# Mutating a minibinder against an ATP-binding protein

The target is an ATP-binding protein from Actinomycetota, possibly a single domain of it.

Target sequence: MKFDDRTIVPDMRSFRAHPSALFEIRQFVREHAAAASLPEQMTNDLLLAVSEAAANSIIHTTTAAIQLSWARDGECVEIEVRDTGIFKKRVRIAEVEGRGGHGIPLMMALVDRLTIEEGTQRRPGTLVRLVKCRT

Starting minibinder: MKKRTRITIDFRNPASFTPARMREVARFILSHNPGVDPAELARFLIEKLSKKDRRKGAELMLQVLDSLEEHSDIDPKKIRRAKRYLRKYL

Modelled complex:
């Protein structure tokens, strides 16, 4: 099954690249997970993984916004966390500890597939794609 | 150098996770994320390798850590812990 070709109806929403957006981002995930009747454990795993990806984008100071997309393809969910790569402001790293040493291994432990695409100087911005499937 | 820029890590197809892939993933993650604990990353990645490949995976990741020790912001104590862990597989 080709997940990238099967994203039929993605729902996308933008958030400020700021620690206060983490609550809103989690609510976005909760709303979709509830609408899809996902198991509680799967929902908790997705919440934690998305929180880590979003916090990571906030720390980089290379983005003004974080875009989330949600897509469901049968038994799997695909969430993308994309920052715009535009330097806008510095966020205090101590208050946002998403890069505090465990974010990426934690995401890998929580999902079935992880894609990270780093931007370049010419096309800044980081994409993190998280795929998790029902067991 | 620096091509980059994209890595996809898929654990549903174990045949695709090789020692060379582990090296590539470790280098990518640790180069872009100096706060990641190298020992935790090593533990996770090694366990995804087939048992026959674990020695080679450890060898390749040790090379990554040696290079990063000289050129990164990663806490040297965390690098030493990761090396100690990986040497168990040699």
């Amino acid at each position: 099954m080709k997940f990238d070709d099967r994203t039929i109806v993605p729902d996308m929403r933008s958030f400020r690249a700021h620690p206060s957006a983490l609550f809103e981002i989690r609510q976005f995930v909760r709303e979709h997970a509830a609408a899809a009747s996902l198991p509680e454990q799967m929902t908790n795993d997705l919440l934690l993984a998305v929180s880590e990806a979003a916090a990571n984008s906030i720390i980089h100071t290379t983005t003004a916004a974080i875009q989330l997309s949600w897509a469901r393809d049968g038994e799997c969910v695909e969430i993308e966390v994309r920052d715009t790569g535009i330097f806008k402001k510095r966020v205090r790293i101590a208050e946002v500890e998403g890069r505090g040493g465990h974010g990426i291994p934690l995401m890998m432990a929580l999902v079935d597939r992880l894609t990270i695409e780093e931007g370049t100087q010419r096309r800044p911005g980081t994409l993190v794609r998280l795929v998790k499937c029902r067991t | 150098m620096k091509k980059r820029t994209r890595i996809t890590i898929d654990f549903r197809n174990p045949a695709s996770f090789t020692p060379a892939r582990m090296r590539e993933v470790a280098r990518f993650i640790l180069s872009h994320n100096p706060g990641v604990d190298p020992a935790e990353l090593a533990r996770f990645l090694i366990e995804k390798l087939s048992k026959k490949d674990r020695r080679k995976g450890a060898e390749l990741m040790l090379q990554v850590l040696d290079s990063l020790e000289e050129h990164s912001d990663i806490d040297p104590k965390k690098i030493r812990r990761a090396k100690r862990y990986l040497r168990k597989y040699l």

All structures and binding effects described here are predicted by computation, not measured.

## F44K

The starting design is the first reference, the design a mutant is built from and compared with. Its Phe44, in the second helix, rests against the target's Met108 and Ala109.

With lysine there, predicted affinity decreases sharply, and the mutation is dropped. No reliable binding pose emerges. This design may depend on the ring to cover that nonpolar patch.

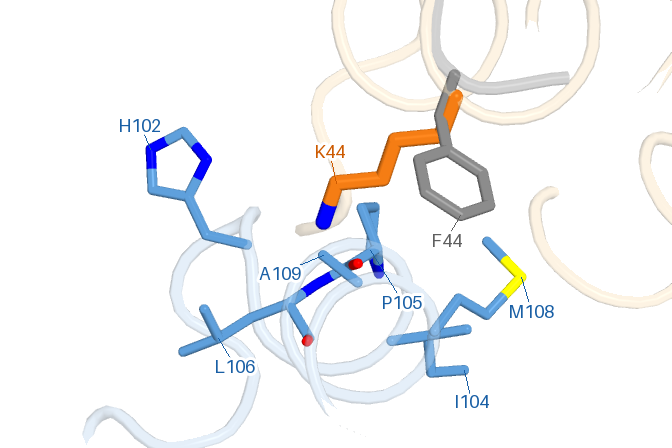
F44K overlaid on the reference pose near the target's Pro105, Met108 and Ala109, with the old side chain gray, the new one orange and target residues blue. Only one of the repeated predictions is pictured each time, with dashes for its possible hydrogen bonds; the text counts only contacts that most of the models share.

## R12L

The binder's loop residue Arg12 touches the target's Asp112 and lies near the like-charged Arg113.

Leucine leaves predicted affinity essentially unchanged and is not kept. Leu12 contacts Asp112 and Cys133, but the pose shifts and the binder's Phe11 leaves Met108. That loss may offset any relief from charge repulsion.

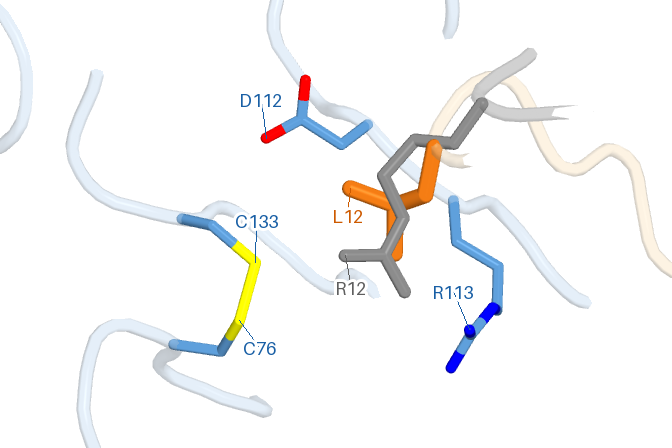
R12L beside the target's Asp112, Arg113 and Cys133.

## L45F

Leu45, in the binder's second helix, only grazes the target's Met108.

The predicted effect of phenylalanine is strongly positive, and this mutant becomes the reference. Phe45 itself hardly reaches Met108, but the binder's Ile7, Phe28 and Ile29 gain contact with the target's Ile116, Ile104 and Pro105, respectively. Binder Arg12 moves away from Arg113, and Phe44 from Met108. The larger ring probably acts indirectly, adjusting how the binder's strand and helices sit.

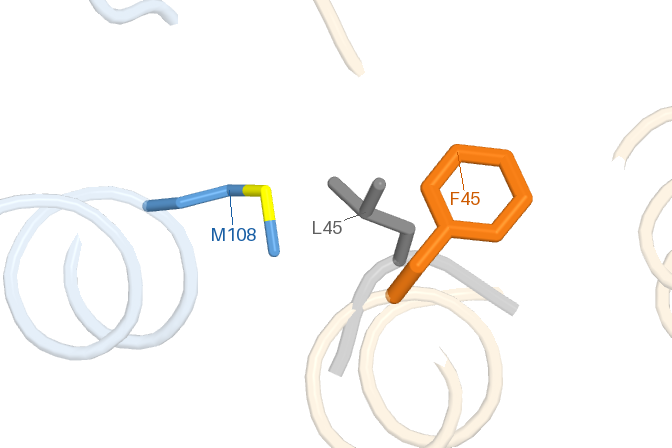
L45F near the target's Met108, with the old binder overlaid on the new pose.

## F11L and F45A

Both mutations remove a binder ring. Phe11 lies against the target's Met108 and forms a backbone hydrogen bond with Asp112, while Phe45 sits at the edge of Met108.

Predicted affinity falls steeply, with no dependable pose, and the pair is discarded. Losing so much nonpolar bulk plausibly undermines the binding face, though the damage cannot be divided between the two.

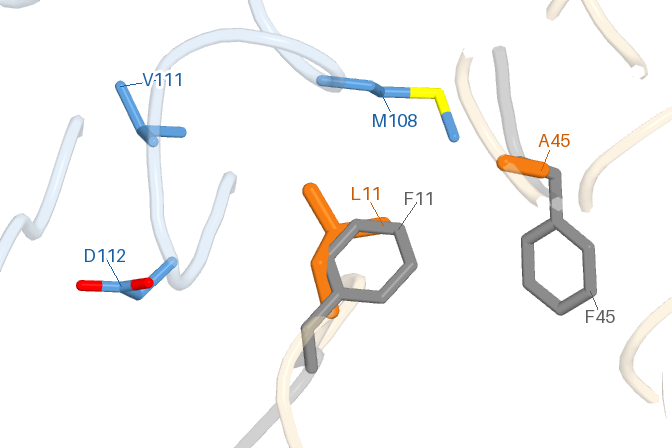
F11L and F45A with the target's Met108, Val111 and Asp112.

## S31N

Ser31, in the binder's first helix, brushes the target's Arg90.

Asparagine has a neutral predicted effect, so the reference stays. Asn31 is just as marginal a contact, and the binder's Phe28 loses touch with Glu118. Swapping small polar residues at the rim seems to matter little.

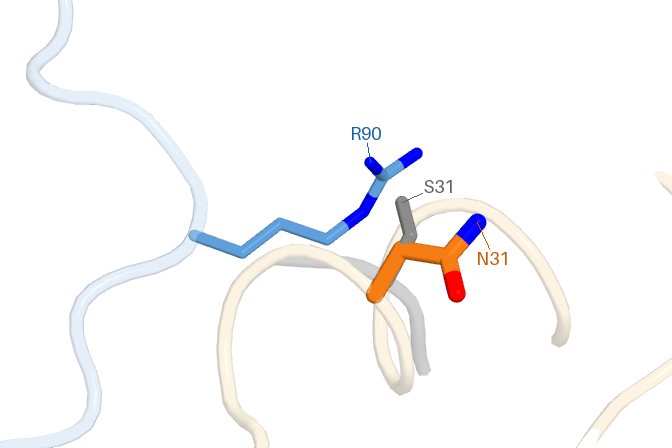
S31N beside the target's Arg90.

## T5H and R43L

Thr5, in the binder's strand, makes a backbone hydrogen bond with the target's Glu118. Arg43, in the second helix, has no lasting target contact.

Together, these mutations have a strongly negative predicted effect and are rejected. His5 keeps the backbone bond, and Leu43 stays clear of the target. Elsewhere, binder Ile7 loses Ile116 and Leu41 loses Pro105 and Met108, while Ile29 and Phe44 reach Met108. This rearrangement may be the cost, but either mutation could cause it.

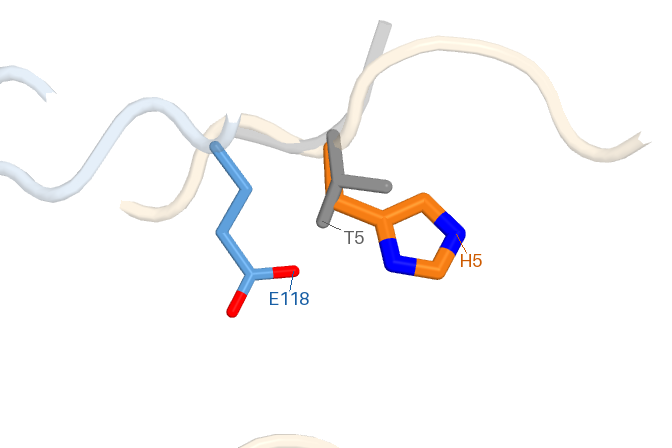
T5H beside the target's Glu118.

## R4T

Just before the binder's strand, Arg4 leans on the target's Glu117.

Predicted affinity holds steady with threonine, and the reference is retained. Thr4 gives up Glu117 and only skims Glu118, suggesting that the arginine contact contributes little.

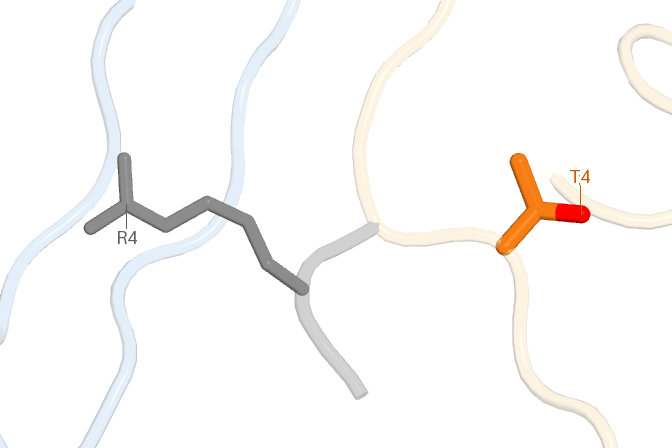
R4T with the old binder overlaid on the new pose and no target residue near enough to draw.

## R12L with Phe45 present

In the current reference, the binder's Arg12 touches the target's Asp112 and Cys133.

This time leucine increases predicted affinity, and the mutant becomes the reference. Leu12 keeps both partners, binder Phe11 adds packing against Asp112, and Arg4 leaves Glu117. A nonpolar side chain may suit the surface by Cys133, provided Phe11 stays on Met108, as it does here but did not earlier. A mutation's value can depend on its background.

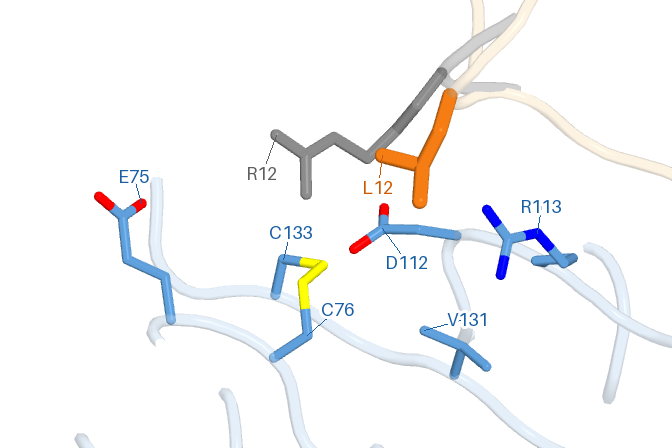
R12L among the target's Asp112, Arg113, Val131 and Cys133.

## F11L and I29V

The binder's Phe11 contacts the target's Met108 and Asp112, while Ile29, in the first helix, touches Ile104 and Pro105. Both mutations shrink a nonpolar side chain.

A large decrease in predicted affinity follows, and neither is kept. Leu11 retains the old partners, but Val29 loses Pro105. Along the binder's strand, Arg6 loses its salt bridge to Glu117, Ile7 leaves Ile116 and Asp10 stops packing against Arg113. New contacts from binder Asn33 to Ile104 and Phe45 to Met108 apparently cannot compensate. The two mutations' shares are unknown.

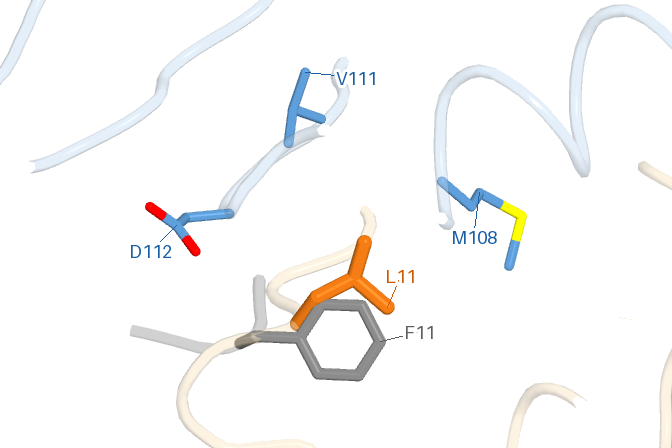
F11L with the target's Met108, Val111 and Asp112.

## D10E and L41I

Asp10, in the binder's strand, forms a salt bridge with the target's Arg113. Leu41, in the second helix, covers Pro105 and Met108.

The predicted effect is severely negative, no convincing pose is found, and the reference stands. Both mutations preserve chemistry but alter shape: glutamate is longer, and isoleucine branches nearer the backbone. Either could spoil a close fit.

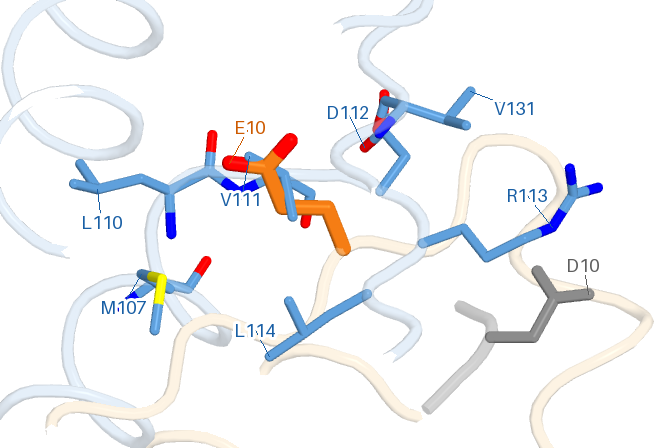
D10E overlaid on the reference pose near the target's Asp112, Arg113 and Leu114.

## L12F and E40Q

The binder's Leu12 sits against the target's Asp112 and Cys133, and Glu40, in the second helix, scarcely meets His102.

Predicted affinity is about the same, so the pair is not adopted. Phe12 additionally reaches the target's Lys2, Arg113 and Val131, and binder Arg6 gains Thr115, while Gln40 remains peripheral. Unless the mutations cancel each other, the ring's broader contact adds nothing over leucine.

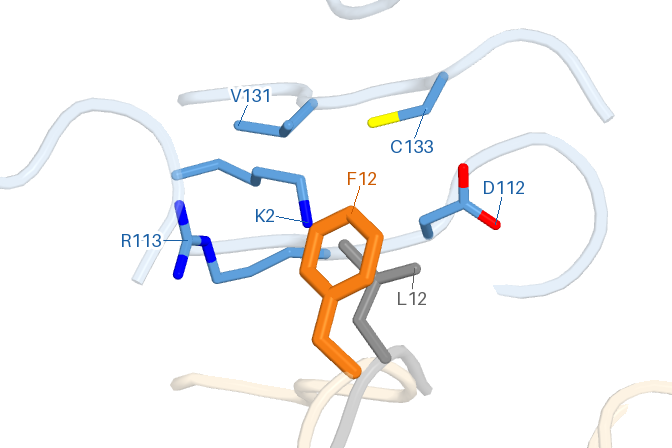
L12F among the target's Lys2, Asp112, Arg113, Val131 and Cys133.

## F11M

Here the binder's Phe11, which lies against the target's Met108 and Asp112, changes alone.

Methionine decreases predicted affinity and is set aside. Met11 keeps those contacts and the backbone bond, but the pose shifts. Binder Ile7 leaves Ile116 and Asp10 loses Arg113, salt bridge included, although Arg6 gains Thr115 and both Asn33 and Val36 gain Ile104. The rigid ring may position the strand better than a flexible chain does, which also fits both leucine mutants.

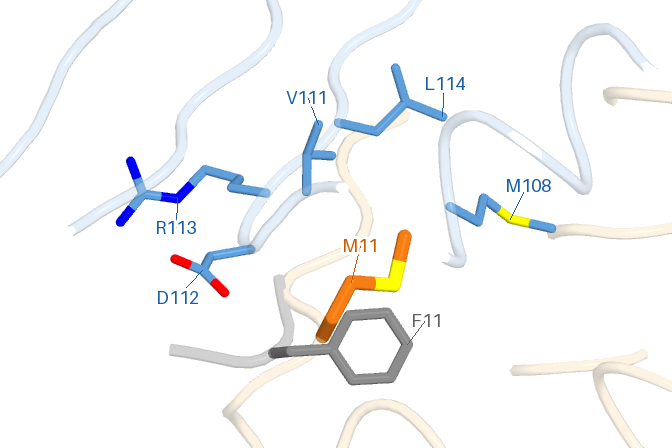
F11M near the target's Met108, Asp112 and Arg113.

## L41F and F44K

These binder positions lie one helical turn apart. Leu41 touches the target's Pro105 and Met108, and Phe44 touches Pro105 and Ala109.

The predicted effect is positive, and the double mutant becomes the reference. Both new residues keep their predecessors' partners. Binder Phe45 now settles against Met108, while Ile29 leaves Pro105 and Arg6 loses its salt bridge to Glu117.

F44K alone sharply lowered predicted affinity in the starting design. Perhaps rings at 41 and 45 now supply the nonpolar cover, so the hydrocarbon stem of lysine suffices at 44. Neither mutation is tested alone in this background, so the credit belongs to the pair.

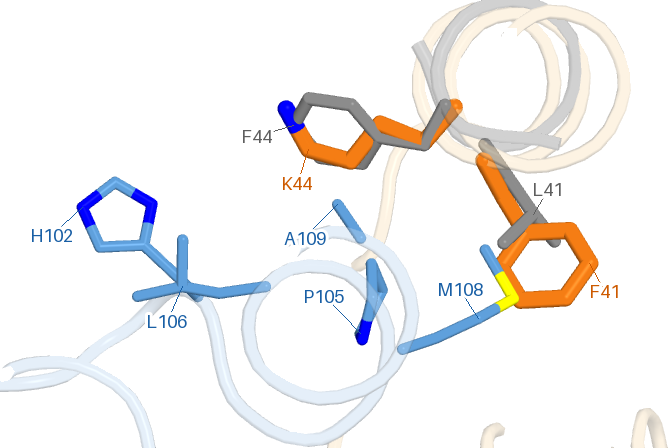
L41F and F44K against the target's Pro105, Met108 and Ala109.

## F28L

From the binder's first helix, Phe28 spans the target's Ile104, Ile116 and Glu118.

Predicted affinity decreases with leucine, and Phe28 stays. Leu28 no longer reaches Ile104, which the binder's His32 now touches. Binder Ile7 also loses Ile116, and Val36 loses Pro105. Leucine is probably too small to bridge the target's helix and strand.

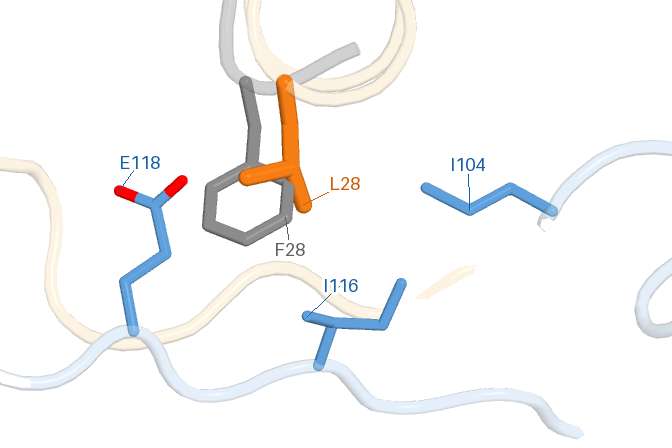
F28L with the target's Ile104, Ile116 and Glu118.

## D10N and F41P

The binder's Asp10 pairs its charge with the target's Arg113, and Phe41 lies over Pro105 and Met108.

This combination brings a large drop in predicted affinity and is rejected. Neutral Asn10 touches Arg113 without a salt bridge, and Pro41 keeps only Pro105. Binder Ile29 regains Pro105, but Phe45 leaves Met108, Val36 leaves Pro105, and Asn33 loses its hydrogen bond to the Ile104 backbone. The missing charge, the missing ring and proline's tendency to distort helices could all contribute.

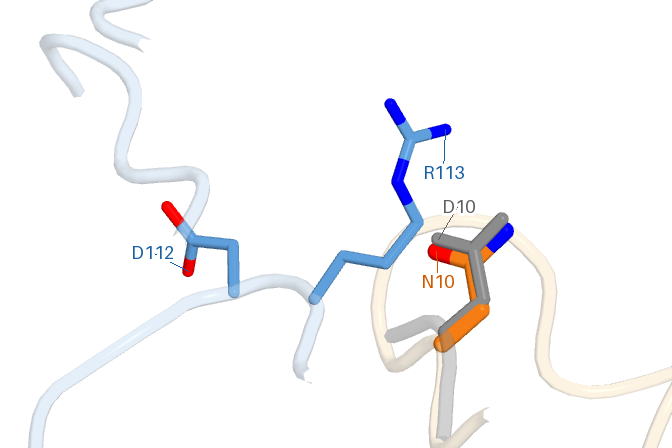
D10N beside the target's Asp112 and Arg113.

## T8W

Thr8, midway along the binder's strand, nestles against the target's Arg113 and hydrogen-bonds to Thr115.

For tryptophan, the predicted effect is strongly negative, and the reference is unchanged. Despite its size, Trp8 only grazes Arg113, Leu114 and Thr115, and the hydrogen bond disappears. Binder Thr5 loses its backbone bond to Glu118, Arg6 leaves Glu117, and Lys3 instead meets Glu118 and Gly119, near the like-charged Arg82. The bulky ring likely pries the paired strands apart.

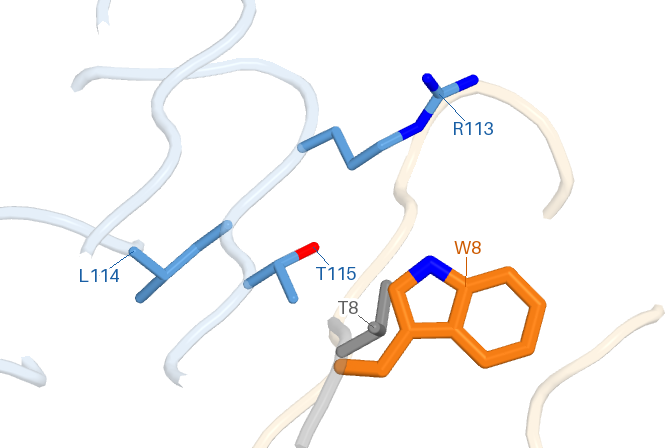
T8W alongside the target's Arg113, Leu114 and Thr115.

## F45M

The binder's Phe45 now sits directly against the target's Met108.

Replacing it with methionine decreases predicted affinity, so the ring remains. Met45 still touches Met108, but binder Lys44 loses Pro105, while Ile29 gains Pro105 and Met108 and His32 gains Ile104. These contacts do not readily explain the decrease. As with leucine and alanine here, the missing ring may matter for the binder's own packing.

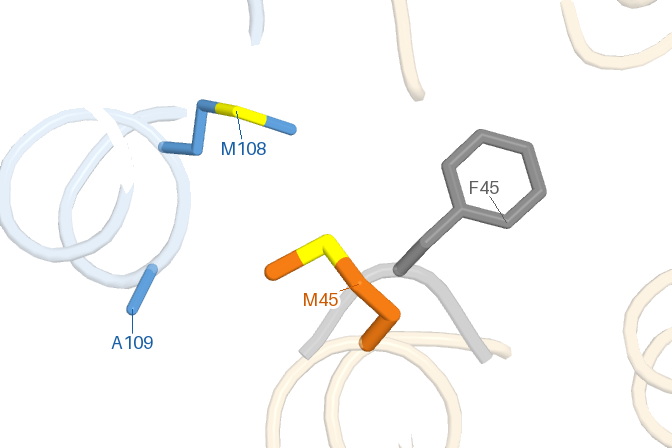
F45M beside the target's Met108 and Ala109.

## R4P

The binder's Arg4 again rests against the target's Glu117.

Proline makes no appreciable difference to predicted affinity and is not carried forward. Pro4 has only a glancing contact with Glu118. Binder Asn33 loses its bond to the Ile104 backbone, and Lys48 moves away from the like-charged Lys132. As with threonine, the position appears tolerant.

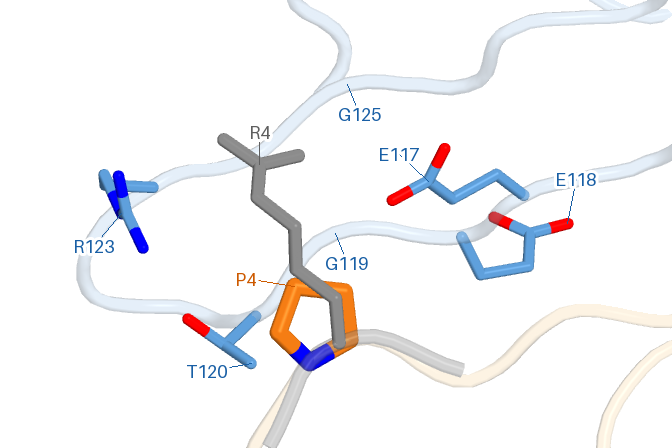
R4P near the target's Glu117, Glu118 and Gly119.

## F11Y and F41Y

Each mutation adds a hydroxyl to a binder ring touching the target's Met108. Phe11 also contacts Asp112, and Phe41 contacts Pro105.

The predicted effect is negative, and the reference is kept. Tyr11 holds Asp112 but loses Met108, Tyr41 holds Met108 but loses Pro105, and binder Phe45 leaves Met108. Binder Arg6 regains its Glu117 salt bridge, and Ile29 regains Pro105. Polar hydroxyls probably fit poorly in this nonpolar cluster, though either could be responsible.

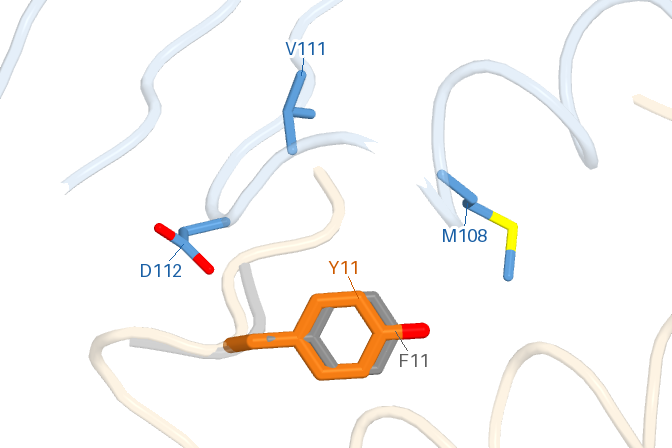
F11Y near the target's Met108, Val111 and Asp112.

## What the predictions favor for this target

The best design carries R12L, L41F, F44K and L45F. Its predicted affinity is far higher than at the start, and its interface is modelled with confidence.

Final minibinder: MKKRTRITIDFLNPASFTPARMREVARFILSHNPGVDPAEFARKFIEKLSKKDRRKGAELMLQVLDSLEEHSDIDPKKIRRAKRYLRKYL

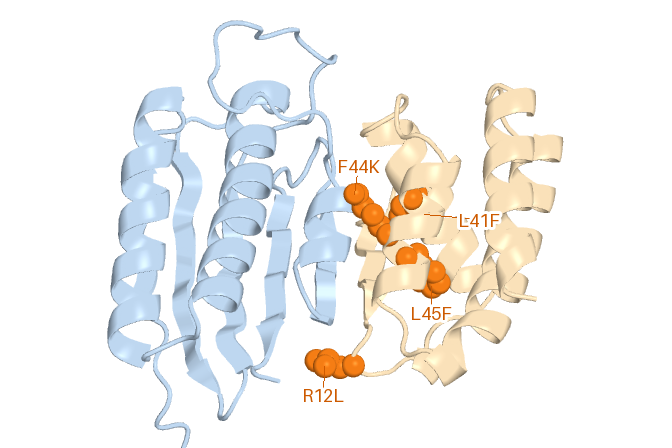
The final complex, with the target pale blue, the binder pale orange and side chains that differ from the start as orange spheres.

The predictions favor a binder strand that pairs with the target's edge, through backbone bonds from binder positions 5, 7, 9 and 11 to Glu118, Ile116, Leu114 and Asp112. Small, polar Thr8 suits the target's Thr115, and Asp10 complements Arg113, although position 10 is only tested in double mutants. Binder Ile7's packing against Ile116 is worth watching, since predicted affinity decreases in every mutant seen to lose it.

The target's nonpolar surface at Ile104, Pro105, Met108 and Ile116 is best served by phenylalanines at binder positions 11, 28, 41 and 45, with the evidence for 41 coming from paired mutations. Leucine suits binder position 12 beside Cys133, and lysine works at 44, once the surrounding packing is in place. Binder positions 4 and 31 tolerate the changes tried.

The predictions argue against tryptophan at binder position 8, against smaller or more flexible replacements for the four phenylalanines, and against adding hydroxyls to the rings at 11 and 41 together.